# Antibody substitutions at a tryptophan site on a Stanieria DUF2007 protein

A helical tryptophan, with leucines about a turn away, marked the site where an antibody Fv met the target, a DUF2007 domain-containing protein from Stanieria. All structures and outcomes described here were computed, not measured.

Target: MSWITVRMTKARWEAELMQQILAAYDIPSRVIDIGVGIYFGQGSQAALQVHTKNQWTALLLLSSPEDH

Starting Fv: VH: DVKLVESGGGLVKLGGSLKLSCAASGFTVSSALMSWVRQTPEKRLELVATITDEDGFKYHPDTMKGRFTISRDNAKNTLYLQMSSLKSEDTALYYCARIRGRRSGAIDYWGQGTTLTVSS VL: DVVMTQTPLSLPVSLGDPASISCRSSQSLVLSNGNTFLHWYLQKPGQSPKLLIYKVSNRASGVPDKFSGSGSGTDFTLKISRVEAEDQGVYFCSQSSRSNLTFGGGTKLEIK

This is the structural model for those sequences.
Amino acid sequence: MSWITVRMTKARWEAELMQQILAAYDIPSRVIDIGVGIYFGQGSQAALQVHTKNQWTALLLLSSPEDH
Amino acid sequence: DVKLVESGGGLVKLGGSLKLSCAASGFTVSSALMSWVRQTPEKRLELVATITDEDGFKYHPDTMKGRFTISRDNAKNTLYLQMSSLKSEDTALYYCARIRGRRSGAIDYWGQGTTLTVSS
Amino acid sequence: DVVMTQTPLSLPVSLGDPASISCRSSQSLVLSNGNTFLHWYLQKPGQSPKLLIYKVSNRASGVPDKFSGSGSGTDFTLKISRVEAEDQGVYFCSQSSRSNLTFGGGTKLEIK
Repeated sequence: MSWITVRMTKARWEAELMQQILAAYDIPSRVIDIGVGIYFGQGSQAALQVHTKNQWTALLLLSSPEDH
Repeated sequence: DVKLVESGGGLVKLGGSLKLSCAASGFTVSSALMSWVRQTPEKRLELVATITDEDGFKYHPDTMKGRFTISRDNAKNTLYLQMSSLKSEDTALYYCARIRGRRSGAIDYWGQGTTLTVSS
Repeated sequence: DVVMTQTPLSLPVSLGDPASISCRSSQSLVLSNGNTFLHWYLQKPGQSPKLLIYKVSNRASGVPDKFSGSGSGTDFTLKISRVEAEDQGVYFCSQSSRSNLTFGGGTKLEIK
């Protein structure tokens, strides 16, 4: 069972908010601090990860609620 | 009105490469979750790739990994599928598809498709 | 991946008669918040697929009320109350609840 990134955020709290969205659907996720790597100038950057078997569903659930 | 027009299909030899295009109009391609879906000669539908509406995260099923890459050009409002290491099983009609947001989860628009034929 | 099984594969129907198409998934499509991303598409001869029903029972814009969807868990049904010539084509069910987007094998509806 492996983890894959489905979002990268400027701050950890943004990834944690998205984690709460996934938790509402009982999709396990984790938040990894990435630091200032290739995203410098954005504070404490984070990655939101899910198990690979949940990747596509997570991408759908994290999308905008509806196009206008 | 929403339109999706695929192009770039054709006849390609085993192991070859080809890039498909999908010109979108009536909406901004980066505002939607976009996919490529193919229809085999047996008429089965299969997801090929998806790109997200925000930061452009990409999904490819395991059978497509390393061979196919979805991308988009927001300035041209165009979706792409780069294909390489083509196999005979990749012969299909390739559709560009728009997925409504998470409240529906469904494809609400399909293009007319572009045909890829992989020959030996 | 979630396997979607449609029955029947071929459905000859007399003009004006009702039709019913079954779709079964290899695992429950119900997410913990109650959403079920089970959809139906119609591909008329020579055309690309078009959305008919989304989330089990919601008709897409412009779809007549003779089309209705129902079901839960793993068993889903599309019903057509009165079949007309323009309803001919291949009907696909699809799920986007689990793993990735997958489709049933299709049901070809023809006027006999």

Antibody residues carry the prefix HC (heavy chain) or LC (light chain) and are numbered sequentially along each chain; unprefixed residues belong to the target. Initially, both chains surrounded Trp56, while LC CDR1 covered Tyr25. Each variant was built from and compared with the baseline, the best design up to that point.

## HC Arg103 to Tyr

The first variant had tyrosine in place of HC Arg103, a CDR3 residue that touched Pro65 and formed a salt bridge with Glu66. It scored level with the baseline and was not retained. Tyrosine kept only the Pro65 contact, suggesting that the salt bridge contributed little.

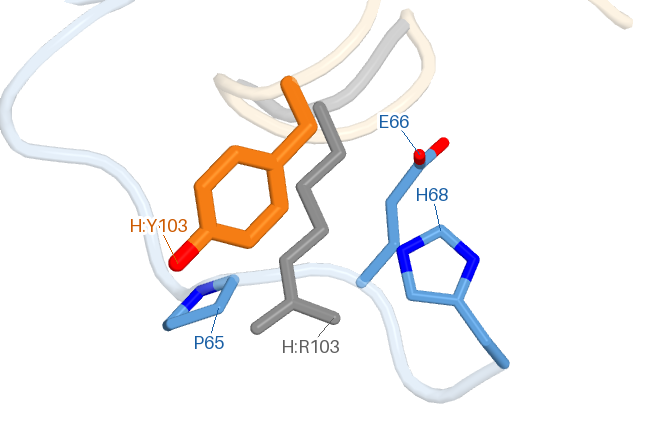
Tyrosine in place of HC Arg103 near Pro65 and Glu66, with the old side chain gray, the new one orange and target residues blue. In every panel, a dashed line is a polar contact in that particular model; the text follows the consensus of the predictions, so the two can differ.

## HC Leu33 to Met, HC Asp55 to Glu

Methionine was introduced in place of HC Leu33 (CDR1), which lay against Leu60 and Ser63. Glutamate went in place of HC Asp55 (CDR2), the salt-bridge partner of Arg7.

The pair was predicted to stabilize the complex and became the baseline. Methionine reached Trp56, Leu59 and Leu60, glutamate lost the salt bridge, and HC gained contacts with His68. A flexible, nonpolar chain plausibly suited this hydrophobic patch, although neither substitution was tested alone.

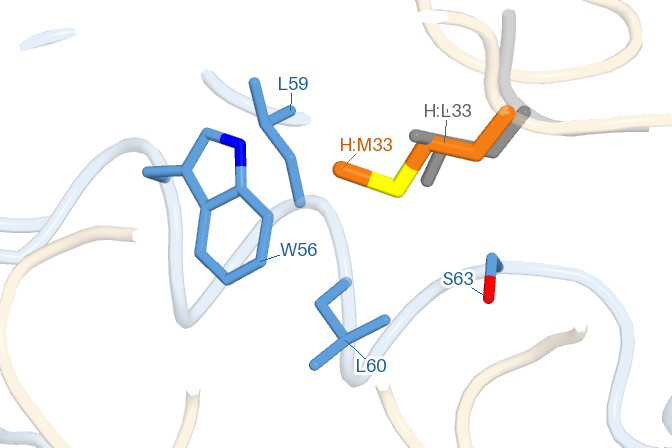
Methionine in place of HC Leu33, with Trp56, Leu59, Leu60 and Ser63.

## HC Thr50 to Lys, LC Ser32 to Arg

This variant had lysine in place of HC Thr50 (CDR2), which hydrogen-bonded to Trp56, and arginine in place of LC Ser32 (CDR1), which bonded to Asp26 and the Ala24 backbone.

It scored far below the baseline and yielded no reliable binding arrangement. Either long, charged side chain may have been too large for a site occupied by a small hydroxyl-bearing residue.

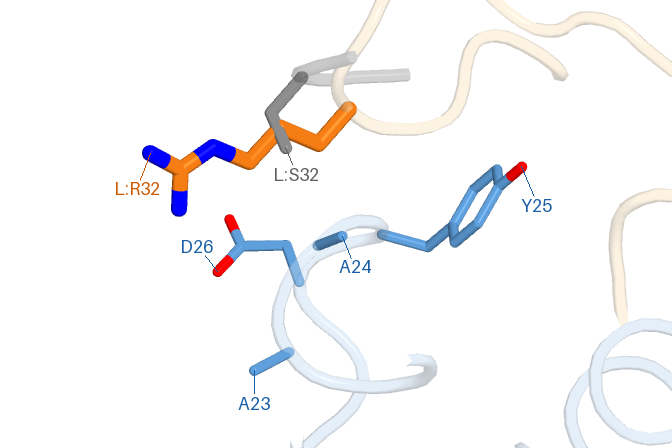
Arginine in place of LC Ser32, near Ala24, Tyr25 and Asp26.

## HC Phe57 to Asn, LC Leu101 to Arg

HC Phe57 (CDR2) rested on the strand residues Val6 and Arg7, and LC Leu101 (CDR3) on Trp56. With asparagine in place of the former and arginine in place of the latter, the complex was predicted to be greatly destabilized. The model could not position the antibody with confidence. Burying a charge beside Trp56 was a possible, unconfirmed cause.

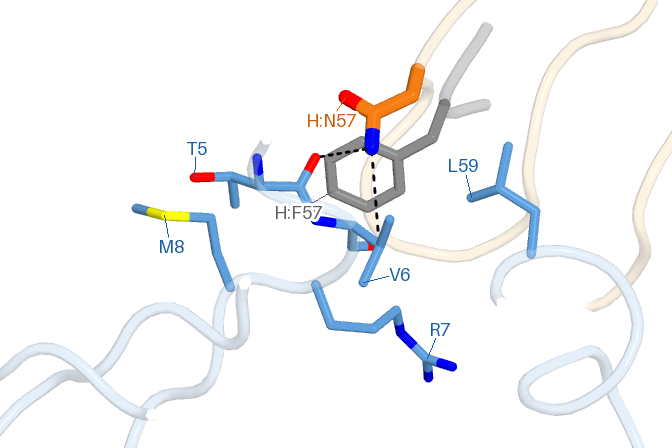
Asparagine in place of HC Phe57, near Val6, Arg7 and Leu59.

## HC Phe57 to Met, HC Arg100 to Glu

Methionine in place of HC Phe57, over Val6 and Arg7, was combined with glutamate in place of HC Arg100 (CDR3), which touched Asp67 and hydrogen-bonded to His68.

Predicted stability was essentially unchanged, and the baseline stood. Methionine contacted Val6 and Leu59, while glutamate only grazed Glu66. Neither the aromatic ring nor the His68 bonds appeared essential.

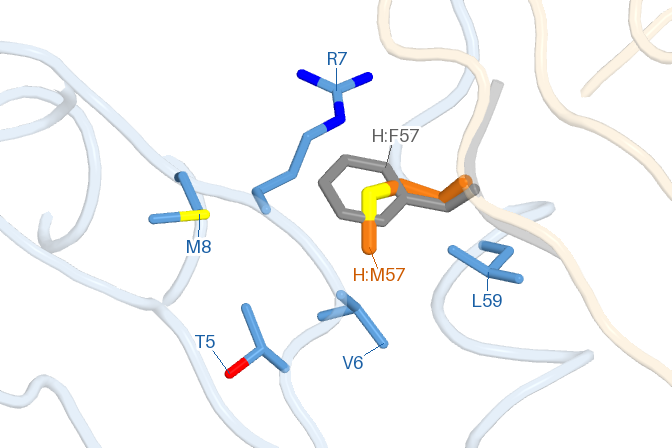
Methionine in place of HC Phe57, with Val6, Arg7 and Leu59.

## HC Met33 to Tyr

Tyrosine was tested alone in place of HC Met33, which spanned Trp56, Leu59 and Leu60. The variant scored below the baseline.

Tyrosine hydrogen-bonded to Arg7 and the Leu59 backbone but left Trp56 and Leu60, and HC Thr50 lost its bond to Trp56. The new polar contacts apparently did not compensate for the lost hydrophobic fit.

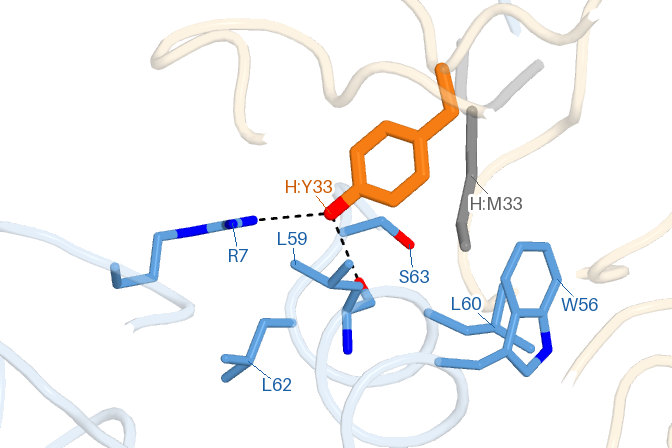
Tyrosine in place of HC Met33, with Arg7, Trp56, Leu59 and Leu60.

## HC Phe57 to Met, HC Gly101 to Lys

Methionine in place of HC Phe57, beside Val6 and Arg7, was next paired with lysine in place of HC Gly101 (CDR3), which skimmed Leu60, Ser63 and Asp67.

The variant scored on a par with the baseline and was set aside. Methionine again met Val6 and Leu59; lysine touched Ser64 and Glu66 and bonded to Asp67 through its backbone. Extra contacts with this probably flexible tail brought no evident net benefit.

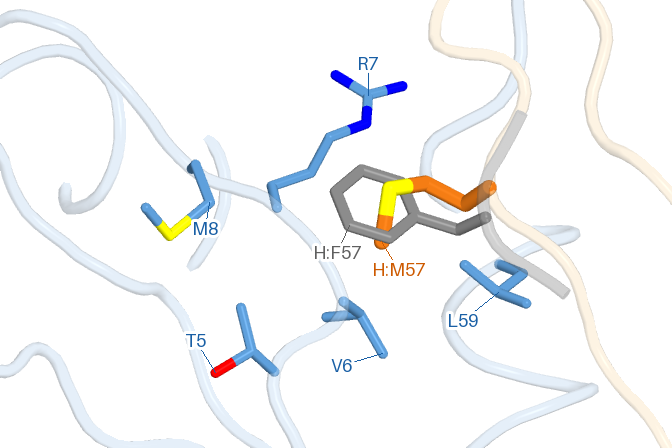
Methionine in place of HC Phe57, beside Val6, Arg7 and Leu59.

## HC Gly105 to Val, LC Leu101 to Met

Valine went in place of HC Gly105 (CDR3), which was marginally in contact with Leu60, and methionine in place of LC Leu101, next to Trp56. Together they were predicted to destabilize the complex.

Both new side chains touched Trp56, but HC Met33 lost Trp56 and Leu59. The added bulk may have displaced existing packing.

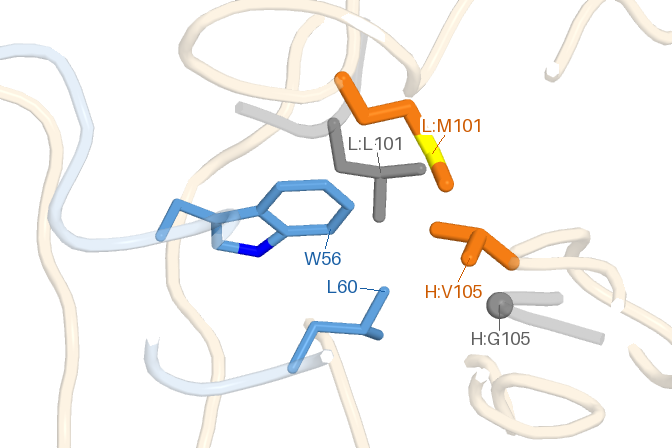
Valine in place of HC Gly105 and methionine in place of LC Leu101, with Trp56 and Leu60.

## HC Met33 to Phe, HC Arg102 to Gly

Phenylalanine was put in place of HC Met33, on the Trp56 patch. Glycine went in place of HC Arg102 (CDR3), which lay along Leu60, Leu61 and Pro65 and hydrogen-bonded to the Leu61 backbone.

This variant scored far below the baseline. Like tyrosine, phenylalanine missed Trp56, and glycine only brushed the tail. HC Arg103 moved onto Leu61, but this apparently could not offset the losses at the two positions.

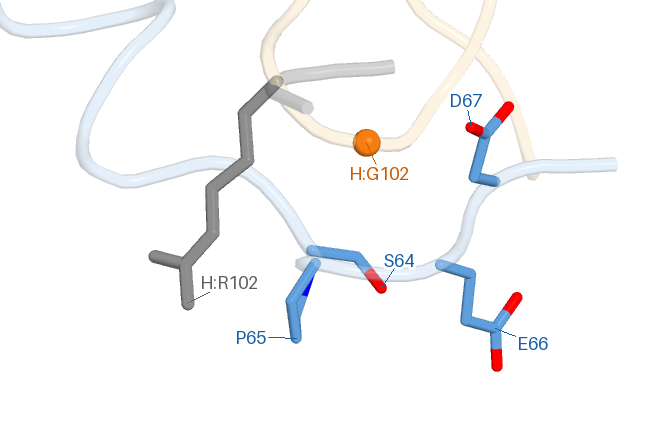
Glycine in place of HC Arg102 near Ser64, Pro65, Glu66 and Asp67, with the old binder superimposed on the new pose.

## HC Asp53 to Thr, HC Ser104 to Gly

HC Asp53 (CDR2) hydrogen-bonded to Ser64, and HC Ser104 (CDR3) to Asp67. Threonine in place of the aspartate and glycine in place of the serine were predicted to destabilize the complex.

Neither replacement kept those bonds or made close contacts of its own. Poorer anchoring just beyond the helix was a likely explanation.

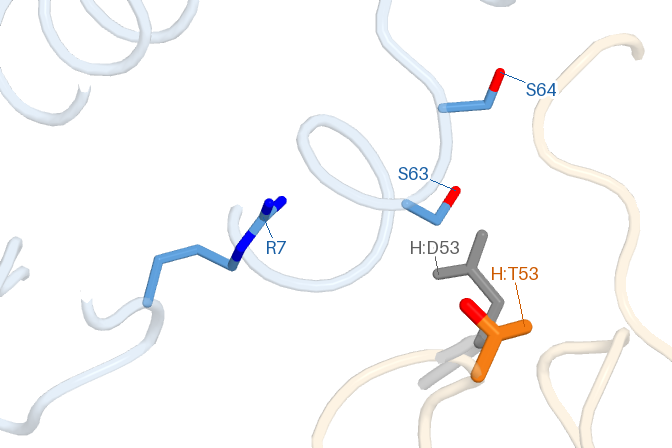
Threonine in place of HC Asp53, near Ser63 and Ser64.

## HC Gly101 to Asp, LC Leu101 to Phe

This variant carried aspartate in place of HC Gly101, loosely adjacent to Leu60, Ser63 and Asp67, and phenylalanine in place of LC Leu101, against Trp56. Marked destabilization was predicted.

Aspartate made only glancing contacts, phenylalanine still touched Trp56, and several His68 contacts disappeared. These changes did not explain so large an effect, though repulsion from the acidic tail or crowding at Trp56 was possible.

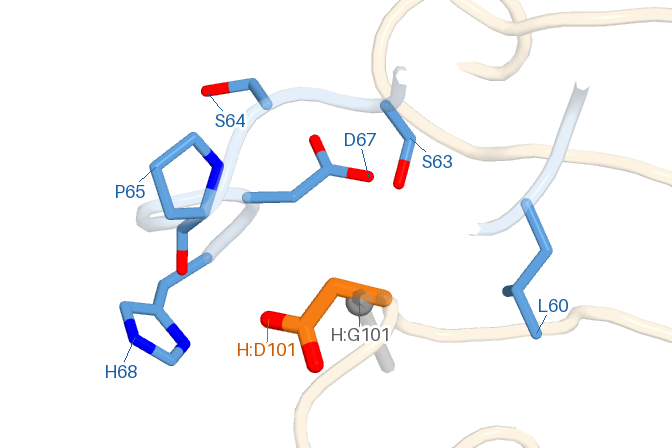
Aspartate in place of HC Gly101, near Leu60, Pro65 and Asp67.

## HC Phe57 to Ser, LC Leu31 to Phe

Serine in place of HC Phe57, which covered Val6 and Arg7, was combined with phenylalanine in place of LC Leu31 (CDR1), which touched Tyr25. The variant scored above the baseline and replaced it.

Serine contacted Leu59 instead of the strand. Phenylalanine stayed on Tyr25, where LC Asn35 now joined it. Aromatic packing may have helped, but the two contributions could not be separated.

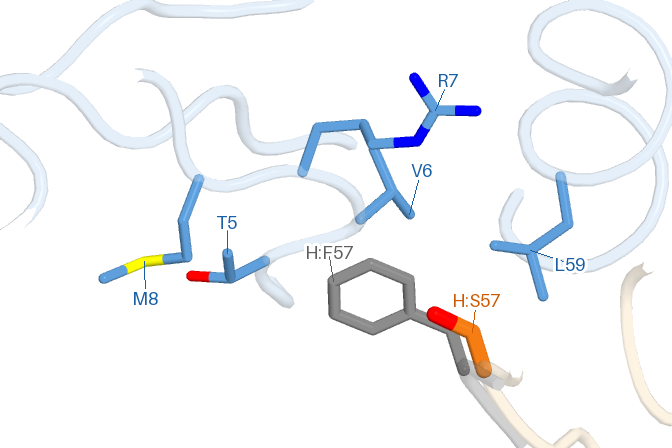
Serine in place of HC Phe57, with Val6, Arg7 and Leu59.

## HC Gly105 to Met, LC Asn33 to Val

Methionine went in place of HC Gly105, at the edge of Trp56 and Leu60. Valine went in place of LC Asn33 (CDR1), which touched Tyr25 and hydrogen-bonded to the Ala24 backbone.

The result scored below the baseline. Methionine reached Trp56, Leu60 and Leu61, but HC Met33 again lost Trp56 and Leu59, suggesting competition for space. Valine kept contact with Ala24 and Tyr25 but lacked the hydrogen bond.

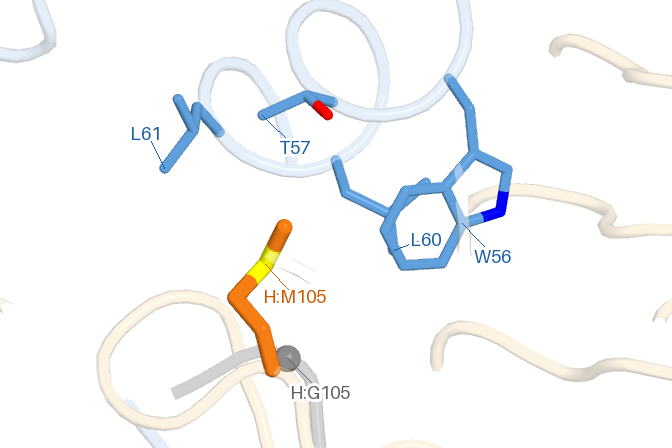
Methionine in place of HC Gly105, with Trp56, Leu60 and Leu61.

## LC Ser96 to Val

The only substitution here was valine in place of LC Ser96, a CDR3 residue bordering Trp56. It was predicted to stabilize the complex and was carried forward.

Valine retained that contact, and hydrogen bonds appeared from LC Asn35 to Tyr25 and from the LC Ser97 backbone to Thr57. A compact nonpolar group probably matched the indole ring better than a hydroxyl did.

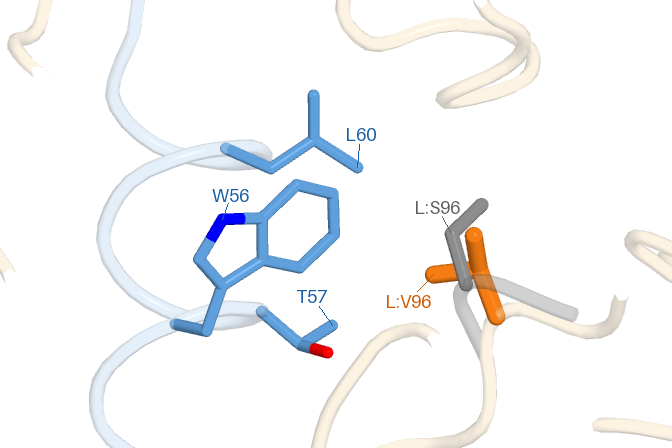
Valine in place of LC Ser96, with Trp56, Thr57 and Leu60.

## LC Arg98 to Gln, LC Ser99 to Pro

In CDR3, glutamine was put in place of LC Arg98, which touched Ile27, bonded to the Asp26 backbone and lay near the like-charged Lys53. Proline went in place of LC Ser99, which hydrogen-bonded to Asn54 and Thr57.

The pair scored below the baseline. Glutamine touched Asn54 and proline touched Lys53, without any of the former bonds. Proline lacks a backbone NH, and the disrupted network probably outweighed any relief of charge repulsion.

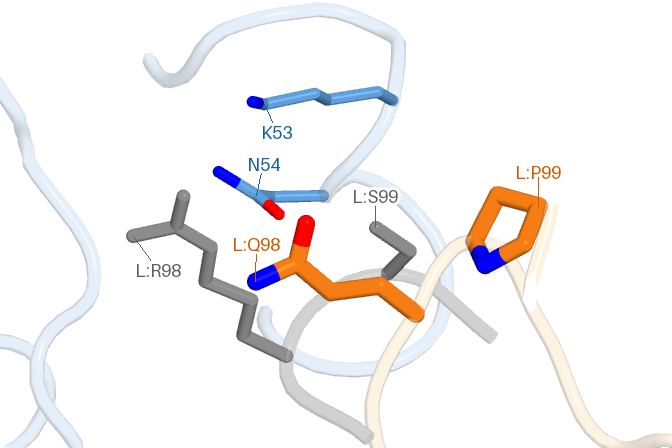
Glutamine in place of LC Arg98 and proline in place of LC Ser99 near Lys53 and Asn54, with the old binder superimposed on the new pose.

## HC Lys58 to Ser, LC Val96 to Gln

Serine in place of HC Lys58 (CDR2), which scarcely reached Gln55 and Leu59, accompanied glutamine in place of LC Val96, beside Trp56. The combination was predicted to destabilize the complex.

Serine remained peripheral. Glutamine touched Trp56 and gained a backbone bond to Thr57, but both hydrogen bonds that had appeared with valine were lost. This was consistent with a preference for a small nonpolar residue at LC 96, though the serine may have contributed.

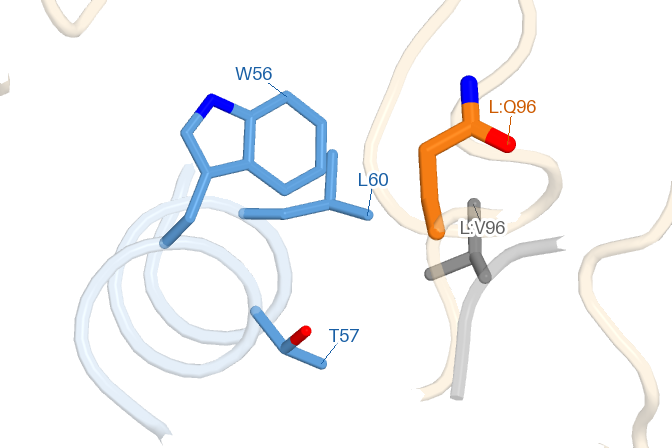
Glutamine in place of LC Val96, with Trp56, Thr57 and Leu60.

## Final design and site preferences

The best design carried HC Met33, HC Glu55, HC Ser57, LC Phe31 and LC Val96. It scored far above the starting Fv, with a confidently predicted interface.

Final Fv: VH: DVKLVESGGGLVKLGGSLKLSCAASGFTVSSAMMSWVRQTPEKRLELVATITDEEGSKYHPDTMKGRFTISRDNAKNTLYLQMSSLKSEDTALYYCARIRGRRSGAIDYWGQGTTLTVSS VL: DVVMTQTPLSLPVSLGDPASISCRSSQSLVFSNGNTFLHWYLQKPGQSPKLLIYKVSNRASGVPDKFSGSGSGTDFTLKISRVEAEDQGVYFCSQVSRSNLTFGGGTKLEIK

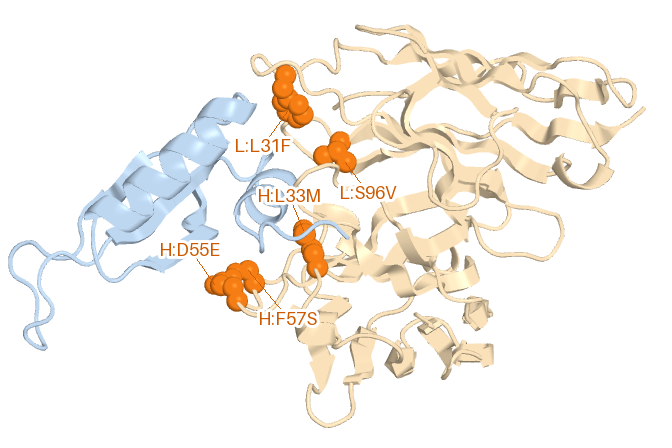
The whole final complex, with the target pale blue, the binder pale orange and side chains differing from the start as orange spheres.

The predictions favored a close, largely nonpolar fit around Trp56, Leu59 and Leu60: flexible methionine at HC 33, compact valine at LC 96 and leucine at LC 101, with HC Thr50 hydrogen-bonding to the tryptophan. Tyr25 was well served by LC Phe31 and the neighboring asparagines. The best design also kept polar anchors from LC Ser32 and LC Arg98 to Asp26, LC Ser99 to Asn54 and Thr57, HC Asp53 to Ser64, and HC Arg102 to Leu61. Salt bridges to Arg7 and Glu66, and the ring at HC 57, appeared dispensable.

The predictions argued against aromatic residues at HC 33, side chains at HC 105, long charged residues beside Trp56, aspartate at HC 101, and removal of the polar anchors. Most of these cautions came from paired substitutions; only valine at LC 96, tyrosine at HC 33 and tyrosine at HC 103 were assessed in isolation.